# Fitting a minibinder to a YbaK domain

A phenylalanine sits on a helix at this site, in a neighborhood rich in lysine and arginine. It belongs to the target, a YbaK/aminoacyl-tRNA synthetase-associated domain-containing protein from a Chloroflexia bacterium.

Target sequence: MSETVTPDGAKQRMIDLMDTVGADYKVYTHRPIRNYDDAELARQESGFTGTESKSLVLKSGDAVIVYVTLAGRRVDFKAVRAHLGGPKPKILGDEELWSRFAAEPGAAYPFGFDEDVRIYVDPDIYGAGWLLLSLVLPTETVQIRGSDIRKVFAHVANPVEEVTTFNAALSTSN

Starting 68-residue minibinder: MEKARKLLEEFFKKFPDYKVSVRIYEKDGIAYFEVEYNDDDEDQFDQDFYEFLFKNFGGYRFKIIEAQ

In silico complex, binder last:
Amino acid sequence: MSETVTPDGAKQRMIDLMDTVGADYKVYTHRPIRNYDDAELARQESGFTGTESKSLVLKSGDAVIVYVTLAGRRVDFKAVRAHLGGPKPKILGDEELWSRFAAEPGAAYPFGFDEDVRIYVDPDIYGAGWLLLSLVLPTETVQIRGSDIRKVFAHVANPVEEVTTFNAALSTSN
Amino acid sequence: MEKARKLLEEFFKKFPDYKVSVRIYEKDGIAYFEVEYNDDDEDQFDQDFYEFLFKNFGGYRFKIIEAQ
Repeated sequence: MSETVTPDGAKQRMIDLMDTVGADYKVYTHRPIRNYDDAELARQESGFTGTESKSLVLKSGDAVIVYVTLAGRRVDFKAVRAHLGGPKPKILGDEELWSRFAAEPGAAYPFGFDEDVRIYVDPDIYGAGWLLLSLVLPTETVQIRGSDIRKVFAHVANPVEEVTTFNAALSTSN
Repeated sequence: MEKARKLLEEFFKKFPDYKVSVRIYEKDGIAYFEVEYNDDDEDQFDQDFYEFLFKNFGGYRFKIIEAQ
């Protein structure tokens, strides 16, 4: 908390973690991704492929947590609160997201941040052949083996917990 | 601004149970969606609405903020 988080510092911590566990990954630099059209163009221009992940940063009282799941999955805030047992979780505000993570909305990342942040993981992410995640800035994407991100979570000093209950139930077929 | 209003109408058709009021304005090239919440589901709304806008309001910068 006393140290300033910078984009370059956070990026380097992510890279160091992936290198330390011997992860199979690549980094792609592309146009800023701030909406769905940008994401499509970045993929076309840079040629990267994979299953997109989502990292949601929540605050419950004074506690900050990160939930990592697949893009397109809807998070059930009541289920999250029931699991945490504390104050109603809120999406971390833009100023605090920047100051604590050096991240813009939509560019949150799943590891490489302060050790006091607890990580919750949807284990479905581990089944991806290639998993895509932000590398701090909206201009950089990591493509990592889904099986290798598990090694990163086993290595980090952050508390990590696999959860299967945070996503809203899928709609029934009509 | 008409596209933003149309998208808001489409959002409430998809999510008819939300009871919020939204004011739309532009400042410094950013579309602001100013929300007055009247229930306890405000962060669930913000997640749903942000993802809806991210998918459907492409090419535009936007922010979702709480009305004072």

Every structure here is computed, and every binding outcome is inferred from those models, not measured. Each design makes substitutions in the working design, the best so far, and is compared with it.

## 1. D43A

What happens when D43A trims an aspartate in the binder's second helix? Predicted binding is greatly improved. Asp43 lies against the target's Phe77 and Lys90 and hydrogen-bonds to its Ile91 backbone. Alanine keeps the packing without that bond, and binder Asp40 loses its backbone bond to target Lys88. A methyl group probably suits the aromatic neighbor better than a carboxylate, which is costly to strip of water. D43A enters the working design.

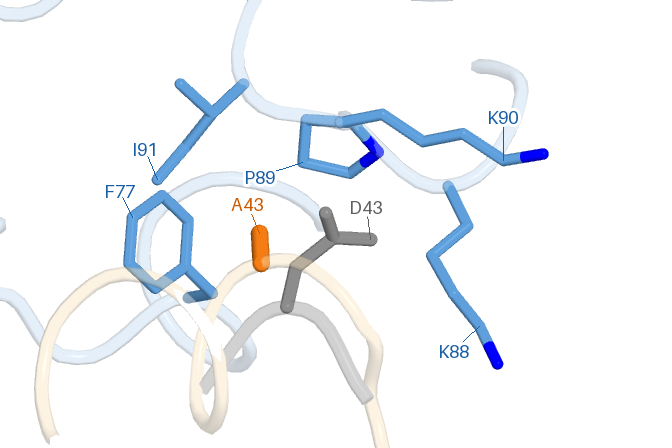
D43A near the target's Phe77, Lys90 and Ile91, with the old side chain gray, the new one orange and target residues blue. In every panel, a dashed line is a polar contact in that particular model; the text follows the consensus of the predictions, so the two can differ.

## 2. F62K

How does F62K, in the binder's third strand, fare? Predicted affinity falls. Phe62 has no stable contact with the target, and lysine only grazes the target's Arg34. Like charges may repel, or the binder's fold may miss the ring; the contacts cannot say which. Phe62 stays.

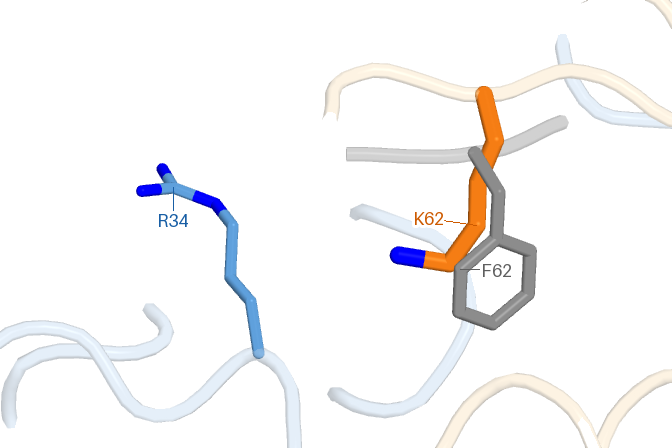
F62K beside the target's Arg34.

## 3. Q44D

Can aspartate stand in for glutamine in the second helix, as Q44D? Predicted binding is sharply reduced. Gln44 hydrogen-bonds to the target's backbone at Val75 and Phe77 and rests against Phe77. The shorter aspartate trades all this for a salt bridge with target Arg74. Binder Tyr50 gains contact with target Pro105, but binder Gln47 and Glu51 let go of target Lys54. The new charge pair seems a poor exchange for the amide's backbone bonds, and Gln44 remains.

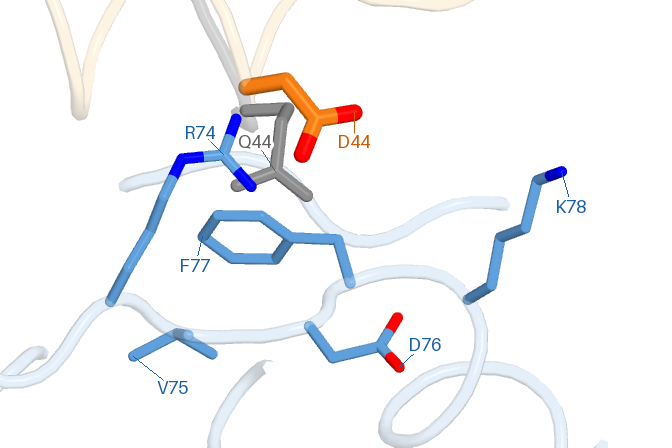
Q44D with the target's Arg74, Val75 and Phe77.

## 4. Y18D/G58T

What comes of the loop substitutions Y18D/G58T? Together they lower predicted affinity. Tyr18 brushes the target's Arg74, while aspartate makes no lasting contact. Gly58 skims the target's Asn35 and Asp37, and threonine touches and hydrogen-bonds to Asp37. Losing the ring or stiffening the glycine loop might outweigh that bond, but the effects cannot be separated. Neither is kept.

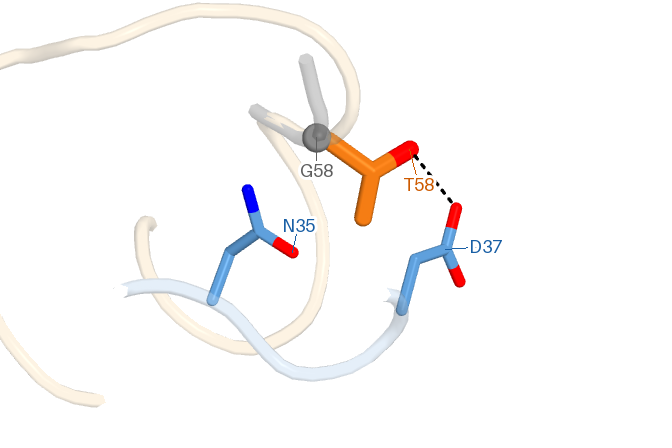
G58T next to the target's Asn35 and Asp37.

## 5. D48T

Does it matter if D48T removes a charge from the second helix? Predicted affinity falls steeply. Asp48's salt bridge with the target's Arg74 becomes a hydrogen bond from threonine. Binder Glu51 picks up a bridge to that arginine, but Gln44 loses its hold on target Val75 and Phe77. Asp48 may therefore keep the helix aligned for Gln44, and it stays.

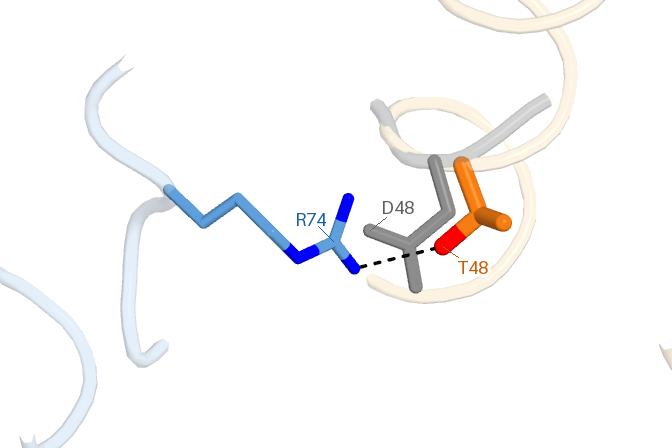
D48T facing the target's Arg74.

## 6. F54L/G59Y

What does F54L/G59Y do in the second helix and the following loop? Predicted binding is reduced. Phe54 covers the target's Arg34, Asn35 and Tyr36. Leucine keeps the backbone bond to Tyr36 but no longer reaches Arg34, while Tyr59, like glycine, only skirts Asn35. Binder Glu51 and Lys55 gain contact with target Tyr36, and Gly58 with Asn35, but Gln47 loses its bond to target Lys54. Reduced coverage may contribute, though neither substitution is tested alone. Both are dropped.

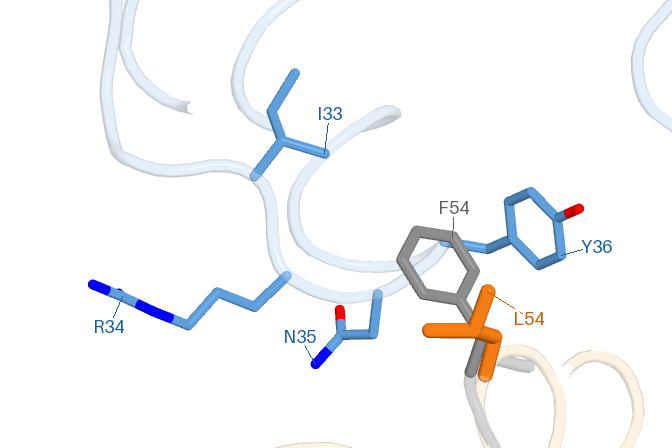
F54L against the target's Arg34, Asn35 and Tyr36.

## 7. D46F

What if D46F puts a ring on the second helix? Predicted affinity declines. Asp46 hardly meets the target's Ile91, whereas phenylalanine settles against it. That contact does not explain the result, though giving up a negative charge near a basic surface might. Asp46 is retained.

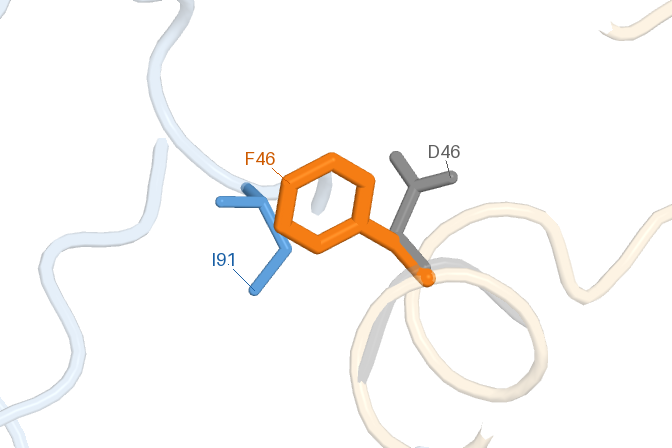
D46F near the target's Ile91.

## 8. Q44F

How does an aromatic residue do at position 44, with Q44F? Predicted binding is greatly reduced, and the model cannot place the binder reliably. A phenyl ring cannot reproduce glutamine's hydrogen bonds to the target's Val75 and Phe77 backbone. Taken with Q44D, this suggests a need for the amide and its reach. Gln44 stays.

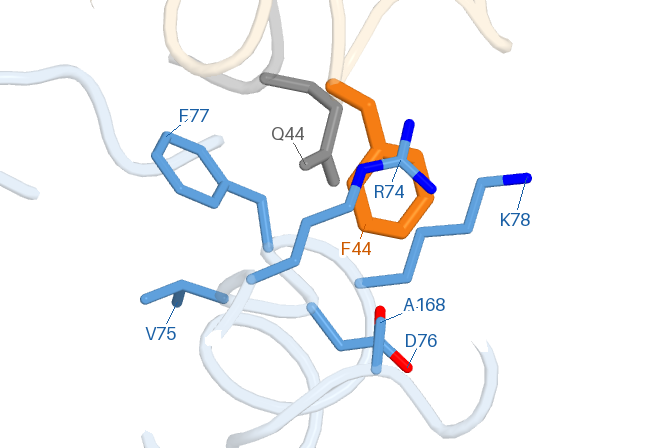
Q44F with the target's Arg74, Val75, Asp76 and Phe77.

## 9. E42P

What follows from E42P at the start of the second helix? Predicted binding is essentially unchanged. Glu42's salt bridge with the target's Lys90 disappears, and proline only brushes target Lys88. The bridge may be worth little, and proline is often tolerated in a helix's first turn. The working design keeps Glu42.

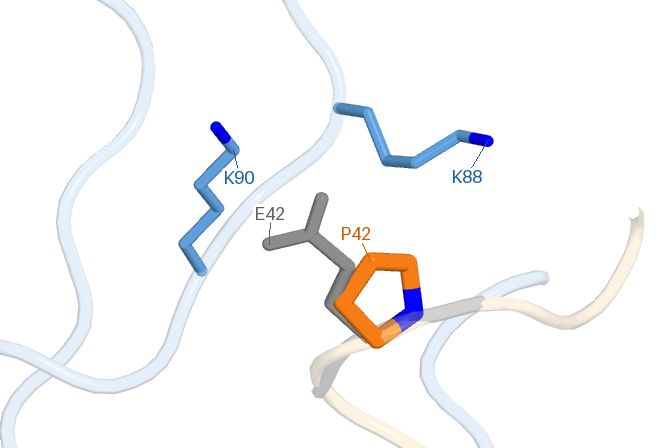
E42P beside the target's Lys88 and Lys90.

## 10. D41Q/E51L

What is the effect of neutralizing a loop acid and a helix acid with D41Q/E51L? Predicted affinity falls. Asp41 lightly touches the target's Phe77 and Lys88, and Glu51 forms a salt bridge with its Lys54; neither replacement holds a contact. Binder Glu42 also loses target Lys90, and Gln47 loses target Lys54. Weaker charge complementarity is a plausible cause, although the blame cannot be divided. The pair is set aside.

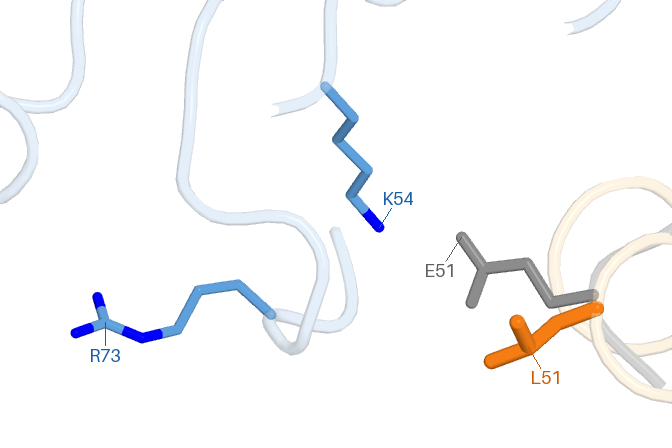
E51L near the target's Lys54 and Arg73.

## 11. K55E

Does reversing a charge late in the second helix, with K55E, make a difference? Predicted affinity stays about level. Lysine and glutamate both just graze the target's Tyr36, so charge seems to matter little here. Lys55 remains.

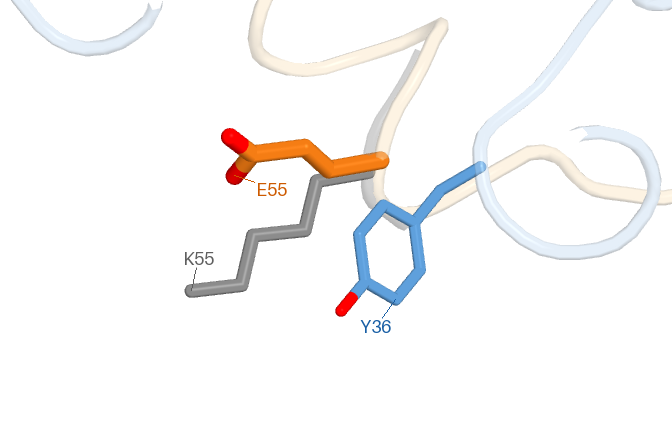
K55E next to the target's Tyr36.

## 12. F54W/E66D

Where does F54W/E66D, in the second helix and third strand, lead? Predicted binding is improved. Tryptophan keeps phenylalanine's contacts with the target's Arg34, Asn35 and Tyr36, including the backbone bond, and extends to Ile33 and Gly106. Binder Tyr50 gains a hydrogen bond to that glycine's backbone. Neither acid at position 66 engages the target, so the broader ring is the likelier cause, though it is not tested alone. Both substitutions join the working design.

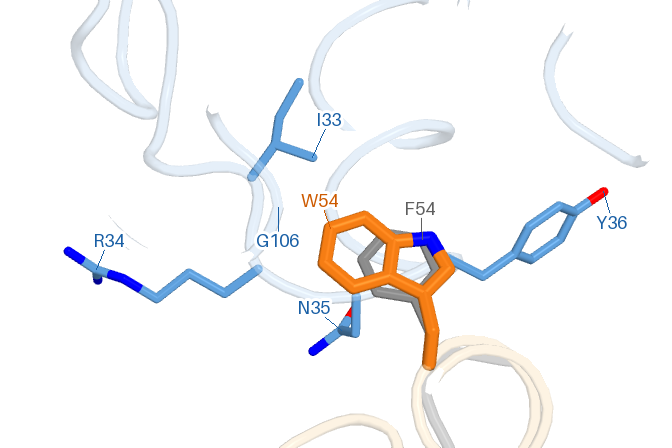
F54W among the target's Ile33, Arg34, Asn35, Tyr36 and Gly106.

## 13. E36K/Q47E

What about E36K/Q47E, in the second strand and second helix? Predicted binding is about the same. Binder position 36 stays clear of the target. Gln47 hydrogen-bonds to the target's Lys54 and Val75 backbone and touches Arg74, Val75 and Phe77. Glutamate instead forms a salt bridge with Lys54 and lies against Leu56 and Phe77. Neither substitution is adopted.

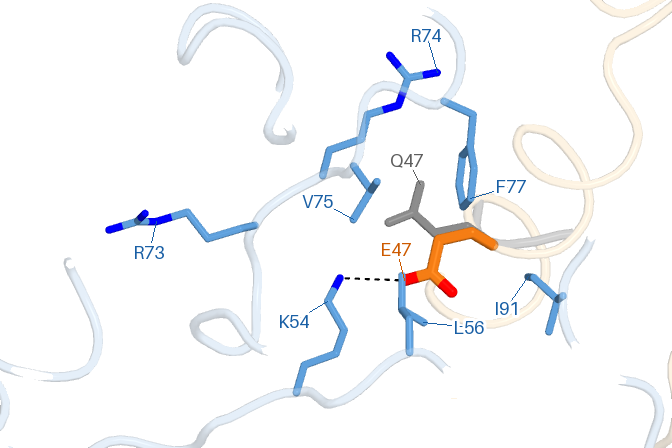
Q47E with the target's Lys54, Leu56, Val75 and Phe77.

## 14. Q47E

And how does Q47E behave alone? Predicted affinity again holds steady. The same salt bridge with target Lys54 appears, plausibly offsetting the lost bond to the target's Val75 backbone. This suggests E36K was not masking a gain. Gln47 stays.

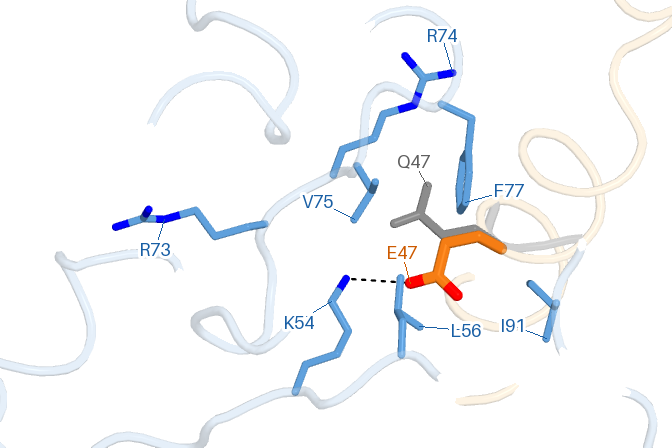
Q47E near the target's Lys54, Arg74, Val75 and Phe77.

## 15. R5Y

What does R5Y change in the first helix? Predicted binding is effectively unchanged. Neither side chain engages the target. Binder Gln47 loses contact with target Arg74, and binder Arg61 no longer sits against the like-charged target Arg34, with no clear net effect. Arg5 is kept.

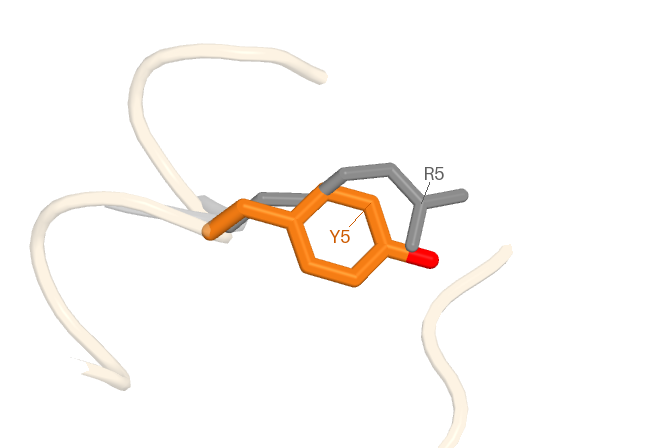
R5Y, with no target residue close enough to be drawn.

## What this target wants

The best design is design 12, carrying D43A/F54W/E66D. Its predicted binding is greatly improved over the start, and its interface is modelled with confidence.

Final sequence: MEKARKLLEEFFKKFPDYKVSVRIYEKDGIAYFEVEYNDDDEAQFDQDFYEFLWKNFGGYRFKIIDAQ

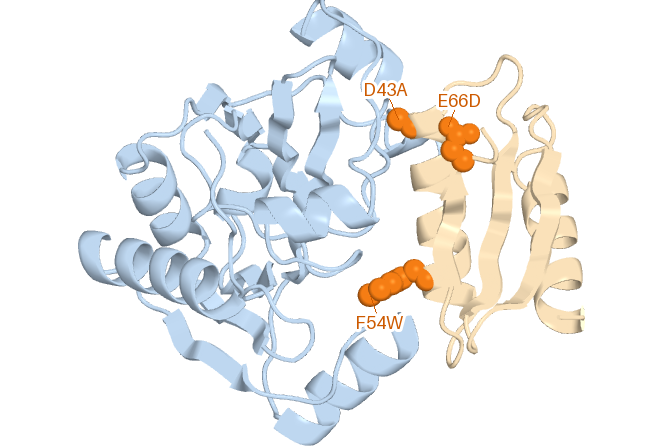
The whole final complex, with the target pale blue, the binder pale orange and side chains that differ from the start as orange spheres.

The predictions favor an interface carried by the binder's second helix. They call for a small nonpolar residue at 43 against the target's Phe77, glutamine at 44 to bond with its Val75 and Phe77 backbone, and aspartate at 48 for its Arg74. Glutamine and glutamate serve equally at 47, beside the target's Lys54. Paired substitutions give more tentative support to an acid at 51 for that lysine and a broad aromatic ring at 54 over the target's Ile33 to Tyr36.

Binder positions 5, 36, 42 and 55 tolerate the substitutions tried. The predictions argue against replacing Gln44, removing the acids at 46 or 48, or putting lysine at 62. They also warn against judging a substitution by the contact it adds, since a new salt bridge or hydrophobic contact can come with lower predicted affinity.